The target is a bacterial RiboL-PSP-HEPN domain-containing protein.

Target sequence: MPGSKMTHRKFKDHWPAPNEYLLELGRMTTIWGTLESSVNLAISKFAGYESALDFRALIMVAHSNFQQRVDIVSALCEQLLPEYPRLKDYEAVIAKIQAAQKARNKFAHNAITSDEETGEVSVSYATARGSLKTKTEIVKLEAITDATAKIHGAMCALHTLVTGRELKPMWER

Starting minibinder: MKIRDIKEQLEPYLNDAQQDLLQFAVGIFADEGEDDADEYELSPEDARRIRAIFADSIPEEIHNQ

Computed backbone of the complex, before any changes:
Amino acid sequence: MPGSKMTHRKFKDHWPAPNEYLLELGRMTTIWGTLESSVNLAISKFAGYESALDFRALIMVAHSNFQQRVDIVSALCEQLLPEYPRLKDYEAVIAKIQAAQKARNKFAHNAITSDEETGEVSVSYATARGSLKTKTEIVKLEAITDATAKIHGAMCALHTLVTGRELKPMWER
Amino acid sequence: MKIRDIKEQLEPYLNDAQQDLLQFAVGIFADEGEDDADEYELSPEDARRIRAIFADSIPEEIHNQ
Repeated sequence: MPGSKMTHRKFKDHWPAPNEYLLELGRMTTIWGTLESSVNLAISKFAGYESALDFRALIMVAHSNFQQRVDIVSALCEQLLPEYPRLKDYEAVIAKIQAAQKARNKFAHNAITSDEETGEVSVSYATARGSLKTKTEIVKLEAITDATAKIHGAMCALHTLVTGRELKPMWER
Repeated sequence: MKIRDIKEQLEPYLNDAQQDLLQFAVGIFADEGEDDADEYELSPEDARRIRAIFADSIPEEIHNQ
């Protein structure tokens, strides 16, 4: 639908959170997409039949969620390890991906609110593992940028694991 | 088309994060023992698949090559 060039709505500044928080949440979301795509490329490489960028492998996982795709990468690394010794560190890379996912999910799937007078930002979340737990937590901007750093670092580690060629995080270049 | 050629073709239209993804996307073709990954020859089909990843960022005439 072509409504994106022209909109009847004008959102006010600092809504629903201070603009700097909105910027960093947007950055985190953009970088998250890069990690998701990298996991798909890893599956394509490891499970591909006719090409390293294999549409059959991608079709087979097209409706899986991110955790399922990470589990697939882990299992592929385990099975391929005897043939590809560089994969020996795969568990550490998987752990980085899982930590990045946890950090990202805190902000992606939970209500984020701000105090209009102070600008203080909070995230509210619930867990239900045997019993319901709810929590509201104050969010500092650096928690969001730290999540972004974890996501980017995980993508770089996955790149290095899968291709055997180092990709350093942006802050180390 | 070599990995070097497709990187040169696409990089002018990509930001740093997209260039990192491009580096990953081409990197899965050259095995770790390849001394010069940039000289790896991509099939026309594989080159088209790589360009498709970035279709929304590159000019249509490049995407359709």

All structures and outcomes here are computed predictions of the binding interface, not measurements.

## Variant 1

Problem: Binder Glu32 forms a salt bridge with target Arg86, and binder Arg49 hydrogen-bonds to the backbone of target Leu53. For predicted binding, is Glu32Asp with Arg49Leu an improvement or a regression?

Solution: A large regression, with no reliable placement of the binder. Aspartate has less reach and leucine has no hydrogen-bonding side chain, so either could be responsible. The starting sequence remains the working design.

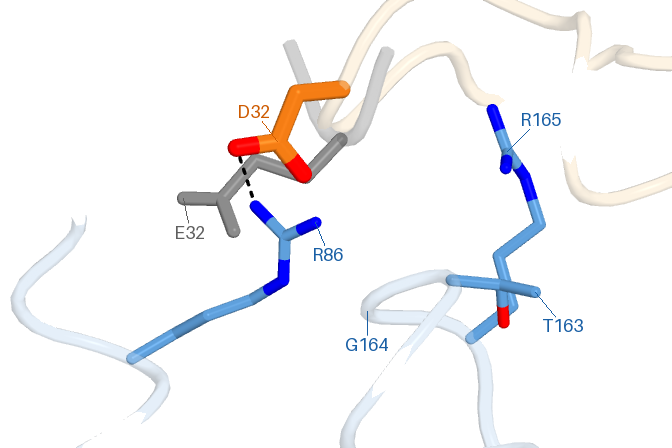
Glu32Asp near target Arg86 and Thr163, with the old side chain gray, the new one orange and target residues blue. Each close-up shows one of several predicted models, with close polar atoms joined by dashes; the text goes by what most predictions agree on, which may be fewer bonds.

## Variant 2

Problem: Binder Phe24, on helix 2, lies against a largely nonpolar target patch including Leu41, Met155, His159 and Val162. Binder Ile50 grazes target Leu53. Is Phe24Lys with Ile50Trp a good idea or a bad one?

Solution: A bad one: predicted binding falls sharply, and the pose is uncertain. Burying a charge may be costly, as may accommodating tryptophan.

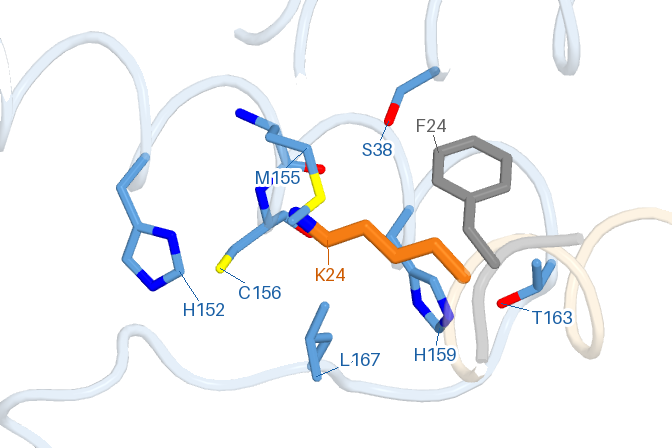
Phe24Lys, overlaid on the earlier pose, near target Met155 and His159.

## Variant 3

Problem: Binder Phe29 rests against target Ala52 and Leu53. What is the verdict on Phe29Val, together with Phe24Asn in the nonpolar patch and Glu32Asn at the Arg86 salt bridge?

Solution: Indifferent: no real predicted change, so the working design stays. Asn24 keeps only target Leu41, Val29 keeps only target Leu53, and Asn32 has no lasting partner. Binder Ile28 gains target Leu41 and Val162, which may compensate.

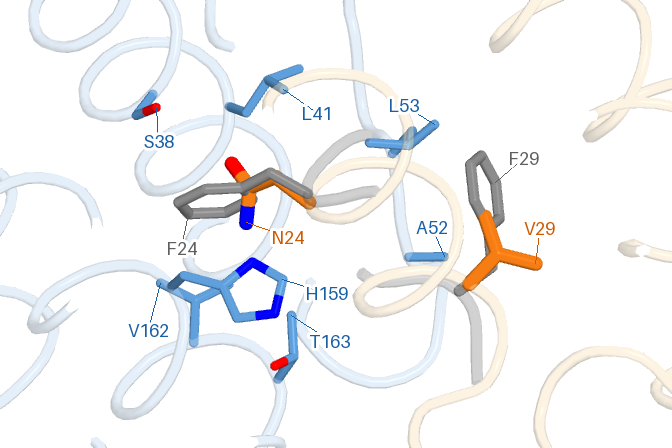
Phe24Asn and Phe29Val near target Leu41, Ala52 and Leu53.

## Variant 4

Problem: Binder Ile28 and Phe29 both touch target Ala52 and Leu53, and Ile28 also makes a backbone hydrogen bond to target Lys45. Would adopting Ile28Leu and Phe29Ile improve predicted binding?

Solution: No, it is a setback. Leu28 keeps the bond but shifts toward target Leu41, Val162 and Thr163, while Ile29 holds only Leu53. Neither now covers target Ala52, a possible cause.

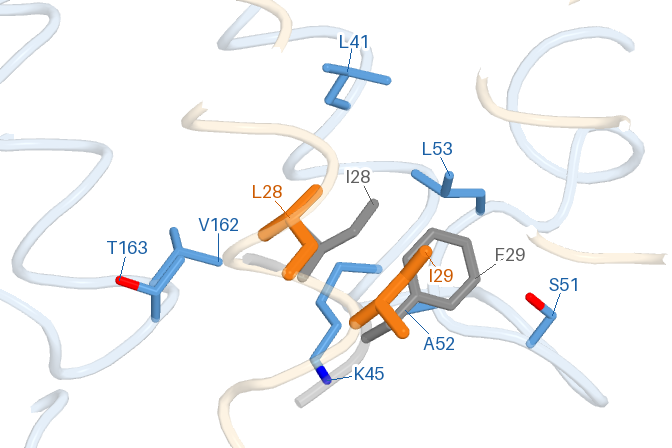
Ile28Leu and Phe29Ile near target Lys45, Ala52 and Leu53.

## Variant 5

Problem: Binder Asp20 and Glu32 pair with target Arg173 and Arg86, respectively, and binder Glu34 makes a backbone hydrogen bond to target Arg165. Do Asp20Met, Glu32Pro and Glu34Gln amount to an improvement or a regression?

Solution: A predicted regression, without a dependable pose. Each substitution removes a negative charge near a target arginine, and proline may also distort the binder's loop.

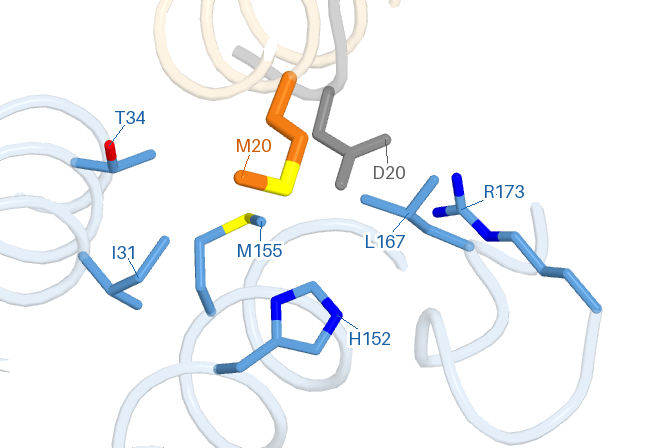
Asp20Met near target Met155 and Arg173.

## Variant 6

Problem: Binder Ile3, on helix 1, has no steady contact, while binder Glu32 pairs with target Arg86. Is Ile3Val with Glu32Ser a good idea for binding?

Solution: Yes, predicted affinity rises greatly, and this becomes the working design. Ser32 gives up the salt bridge but hydrogen-bonds to the backbone of target Thr163, through both backbone and side chain, and nestles against target Gly164. Val3 stays off the interface, so a closer loop fit is the likelier explanation, though neither substitution is tested alone.

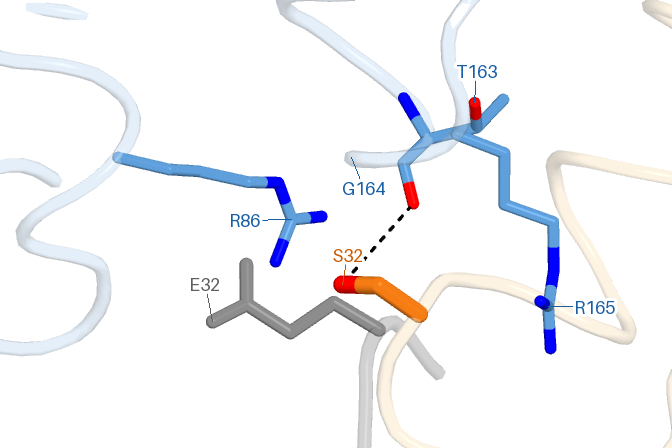
Glu32Ser near target Arg86, Thr163 and Gly164.

## Variant 7

Problem: Binder Phe29 covers target Ala52 and Leu53, binder Ser32 bonds to target Thr163, and binder Ala37 touches target Arg165. What is the verdict on Phe29Val, Ser32Gln and Ala37Tyr?

Solution: Unfavorable: much weaker predicted binding. Tyr37 still touches Arg165, but Val29 loses Ala52 and Gln32 finds no stable partner. Binder Ala30 also loses its backbone bond to Arg165. Since Val29 is tolerated in variant 3, the disturbed loop seems the likelier cause.

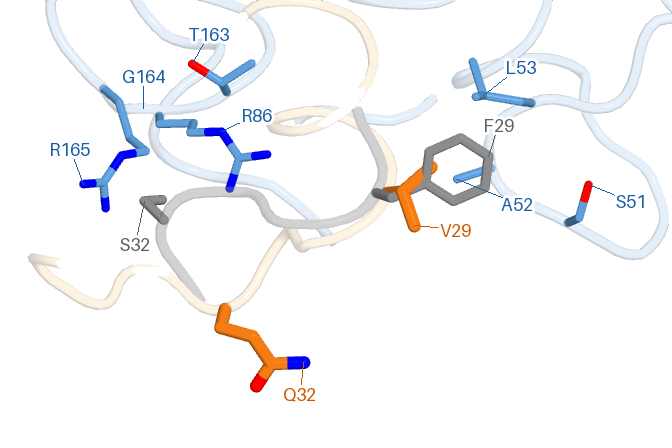
Phe29Val and Ser32Gln near target Ala52, Leu53 and Thr163.

## Variant 8

Problem: Binder Asp35, in the loop, has no regular partner. On helix 3, binder Ile50 brushes target Leu53 and binder Ile53 rests against it. Would Asp35Pro, Ile50Val and Ile53Val improve predicted binding?

Solution: Yes, and all three join the working design. Pro35 makes no steady contact, both valines only skim target Leu53, and binder Arg49 loses its bond to that residue's backbone. The contacts do not explain the gain; proline might stiffen the loop.

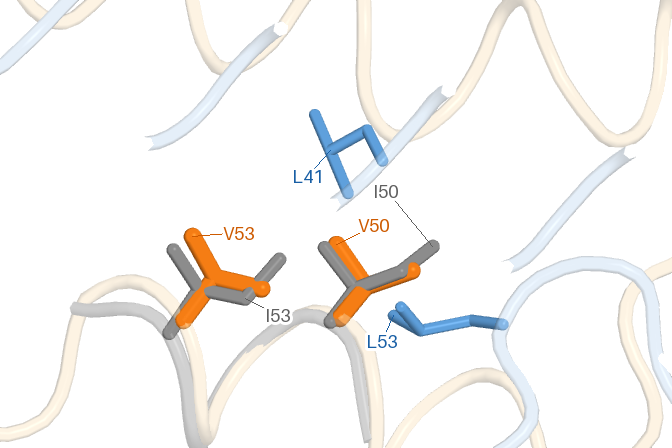
Ile53Val and Ile50Val near target Leu41 and Leu53.

## Variant 9

Problem: Binder Asp31 now forms salt bridges with target Lys45 and Arg86, touches target Thr163, and bonds through its backbone to target Arg165. Binder Val53 skims target Leu53. Is Asp31Leu with Val53Trp an improvement or a regression?

Solution: A large predicted regression, leaving the pose unresolved. Leucine cannot pair with the positive charges, and tryptophan may crowd the interface.

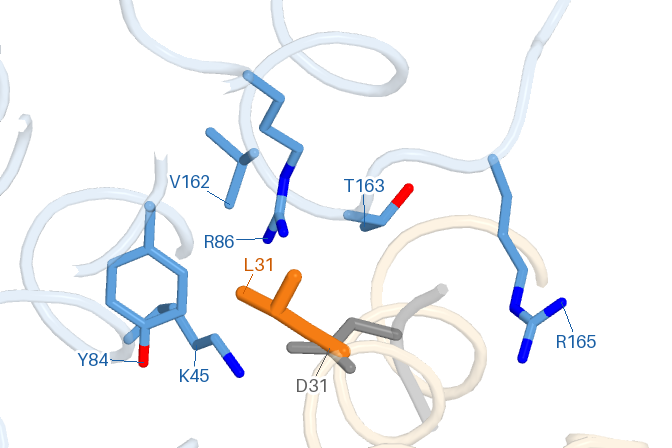
Asp31Leu, overlaid on the earlier pose, near target Lys45 and Arg86.

## Variant 10

Problem: Binder Phe29 covers target Ala52 and Leu53. Binder Arg49 hydrogen-bonds to target Ser51 and lies along target Leu53 and Phe55. Is Phe29His with Arg49Tyr a good idea or a bad one?

Solution: A bad one: predicted binding drops steeply, with no trustworthy pose. Histidine may be too polar for this patch, and tyrosine may lack the flexibility needed beside it.

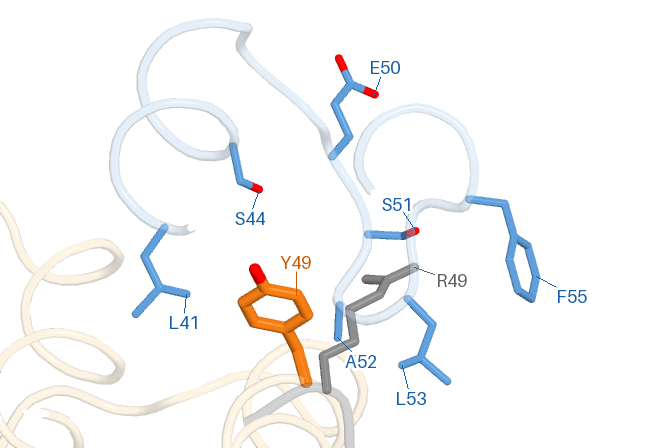
Arg49Tyr near target Ser51, Leu53 and Phe55.

## Variant 11

Problem: Binder Glu34 makes a backbone bond to target Arg165, and binder Phe29 meets target Ala52 and Leu53. What is the verdict on Phe29Met with Glu34Asp?

Solution: Unfavorable: far weaker predicted binding. Asp34 keeps its bond, but Met29 touches only Leu53, and binder Asp31 loses its salt bridges. Even conservative substitutions can apparently unsettle a neighbor.

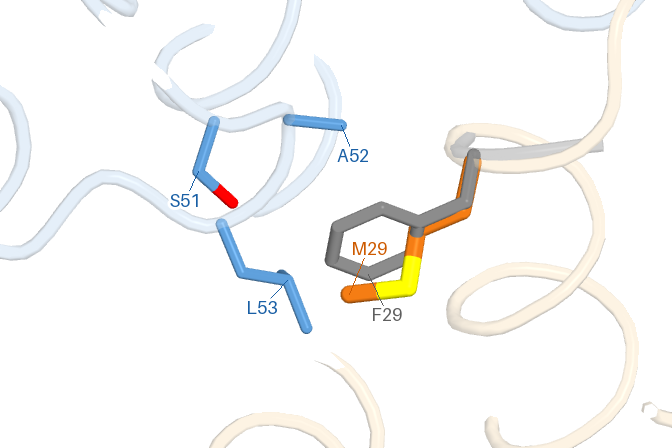
Phe29Met near target Ser51, Ala52 and Leu53.

## Variant 12

Problem: Binder Phe24 spreads across the target patch around Leu41 and His159, while binder Ile28 meets target Lys45, Ala52 and Leu53. Would Phe24Thr and Ile28Leu improve predicted binding?

Solution: Yes, and both enter the working design. Thr24 covers less surface but keeps Leu41 and hydrogen-bonds to His159. Leu28 retains the isoleucine's partners and adds Leu41. Leu28 also appears in the unsuccessful variant 4, so its value probably depends on its neighbors, here a small residue 24 and an intact Phe29.

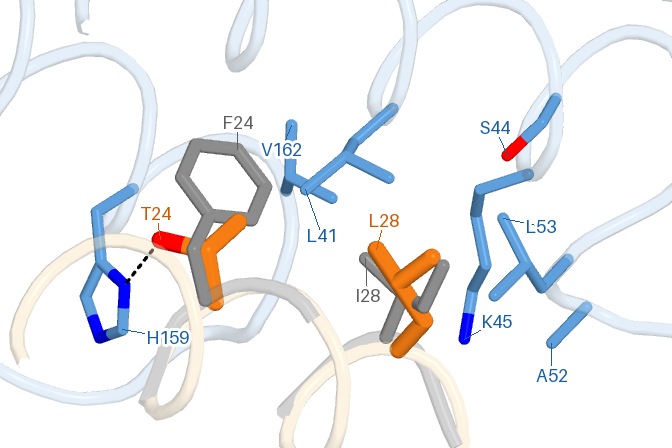
Ile28Leu and Phe24Thr near target Leu41, Lys45 and His159.

## Variant 13

Problem: Binder Asp31 pairs with target Lys45 and Arg86, and binder Ala37 lightly touches target Arg165. Is Asp31Arg with Ala37Arg an improvement or a regression?

Solution: A large predicted regression. Arg31 has no steady contact. Arg37 bonds to the backbone of target Thr163 but sits close to the like charge of Arg165, and binder Ala30 and Ser32 lose their backbone bonds. Repulsion probably displaces the loop.

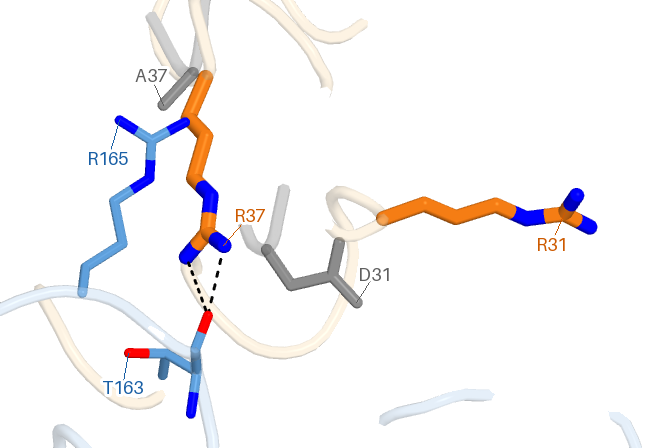
Asp31Arg and Ala37Arg near target Thr163 and Arg165, with the old binder overlaid on the new pose.

## Variant 14

Problem: Binder Thr24 bonds to target His159, and binder Asp31 bridges target Lys45 and Arg86. Is Thr24Lys with Asp31Trp a good idea for binding?

Solution: No, predicted affinity falls a long way, and no credible pose emerges. Lysine again brings charge to a mostly nonpolar patch, while tryptophan cannot form salt bridges. Either may suffice.

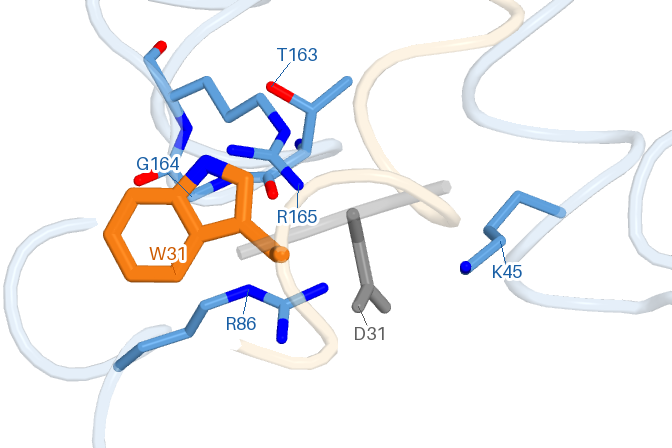
Asp31Trp, overlaid on the earlier pose, near target Lys45 and Arg86.

## Variant 15

Problem: Binder Asp20 pairs with target Arg173 and touches target Leu167. Binder Ser32 bonds backbone to backbone with target Thr163, beside Gly164. What is the verdict on Asp20Gln with Ser32Ala?

Solution: Unfavorable: much weaker predicted binding. Gln20 touches only target Met155, Ala32 keeps Gly164 but loses the bond, and binder Asp31 loses its salt bridges. Small size alone may not suffice at 32, though the lost charge at 20 could equally be responsible.

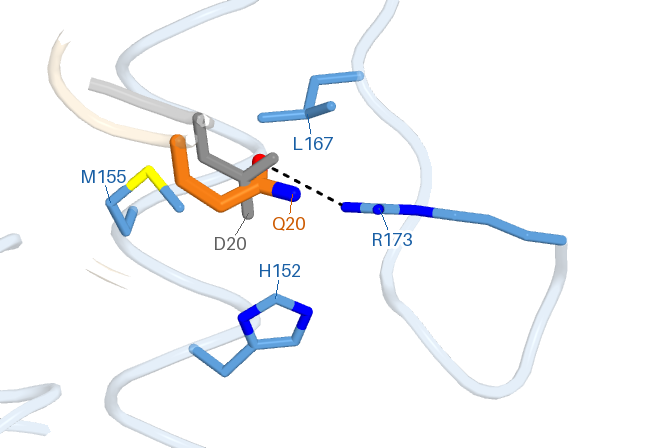
Asp20Gln near target Met155, Leu167 and Arg173.

## Variant 16

Problem: Binder Leu28 lies among target Leu41, Lys45, Ala52 and Leu53. Binder Ala30 bonds through its backbone to target Arg165, and binder Asp31 pairs with target Lys45 and Arg86. Would Leu28Asp, Ala30Val and Asp31Lys improve predicted binding?

Solution: No, it is a severe setback, with the binder's position in doubt. Asp28 would put charge against nonpolar side chains, and Lys31 would face like charges. Val30's share is unclear.

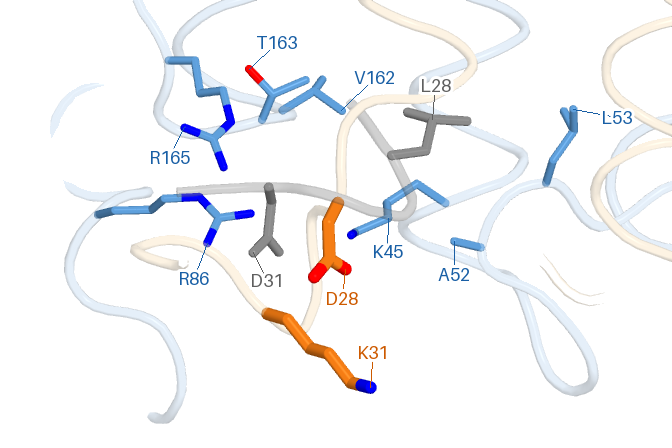
Leu28Asp and Asp31Lys, overlaid on the earlier pose, near target Lys45, Leu53 and Arg86.

## Variant 17

Problem: Binder Glu34 makes a backbone bond to target Arg165, and binder Asp46 hydrogen-bonds to target Ser51. Is Glu34Arg with Asp46Thr an improvement or a regression?

Solution: A large predicted regression, with no convincing placement. Arg34 may repel Arg165, and threonine may be a poorer partner for Ser51.

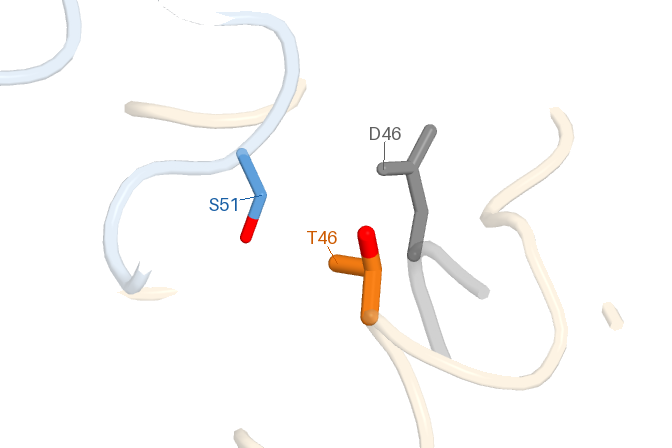
Asp46Thr beside target Ser51.

## Variant 18

Problem: Binder Thr24 bonds to target His159, binder Phe29 covers target Ala52 and Leu53, and binder Ser32 bonds to target Thr163. Are Thr24Phe, Phe29Ala and Ser32Glu a good idea or a bad one?

Solution: A bad one: predicted binding drops sharply. Phe24 regains broad contact and Glu32 regains target Arg86, but Ala29 hardly reaches its partners. Binder Leu28 slips off Ala52, and binder Asp31 loses target Lys45. The recovered contacts apparently cannot offset these losses.

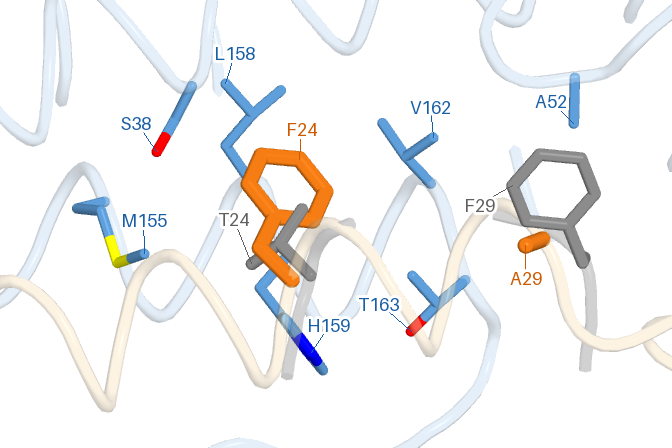
Thr24Phe and Phe29Ala near target Ala52, Met155 and His159.

## Variant 19

Problem: Binder Thr24 touches target Leu41 and bonds to His159, while binder Gly27 grazes target Thr163. What is the verdict on Thr24Val with Gly27Glu?

Solution: Unfavorable: far weaker predicted binding and no settled pose. Valine resembles threonine in shape but lacks its hydroxyl, and glutamate may not fit where glycine does. The two effects cannot be separated.

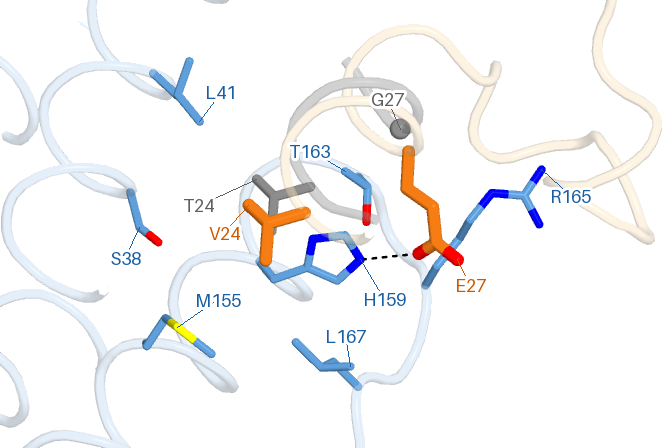
Thr24Val and Gly27Glu near target Leu41, His159 and Thr163.

## What the target wants

The best design is variant 12, carrying Ile3Val, Phe24Thr, Ile28Leu, Glu32Ser, Asp35Pro, Ile50Val and Ile53Val. It has a confidently modelled interface and is predicted to bind far better than the start.

Final sequence: MKVRDIKEQLEPYLNDAQQDLLQTAVGLFADSGEPDADEYELSPEDARRVRAVFADSIPEEIHNQ

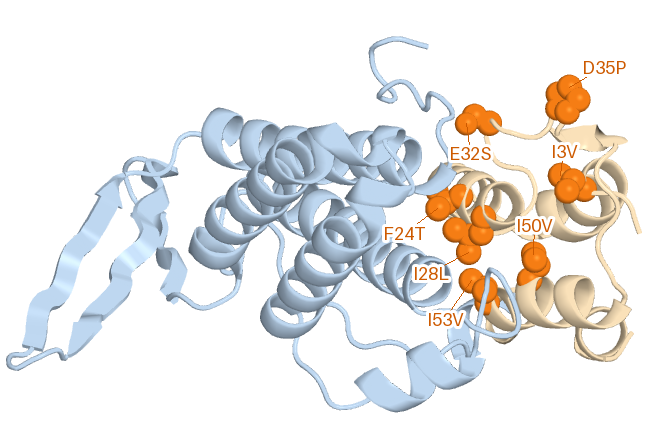
The final complex, with the target pale blue, the binder pale orange and side chains that differ from the start as orange spheres.

The predictions favor a nonpolar center on binder helix 2: Leu21 and Leu28 against target Leu41, with Leu28 and Phe29 covering target Ala52 and Leu53. Position 24 need not be large, as threonine bonded to target His159 serves well alongside Leu28. On helix 3, they favor keeping Asp46 bonded to target Ser51, Arg49 along target Leu53 and Phe55, and modest nonpolar residues at 50 and 53.

Around that center, they favor acidic side chains: binder Asp20 for target Arg173, and binder Asp31 for target Lys45 and Arg86. The loop does best with serine at 32 against target Thr163 and Gly164, and with the backbones of residues 30, 31 and 34 bonded to target Arg165.

Although substitutions are only tested in combination, the predictions argue against replacing Asp31, adding positive charge to the loop, placing charge at 24, 27 or 28, and putting tryptophan at 50 or 53.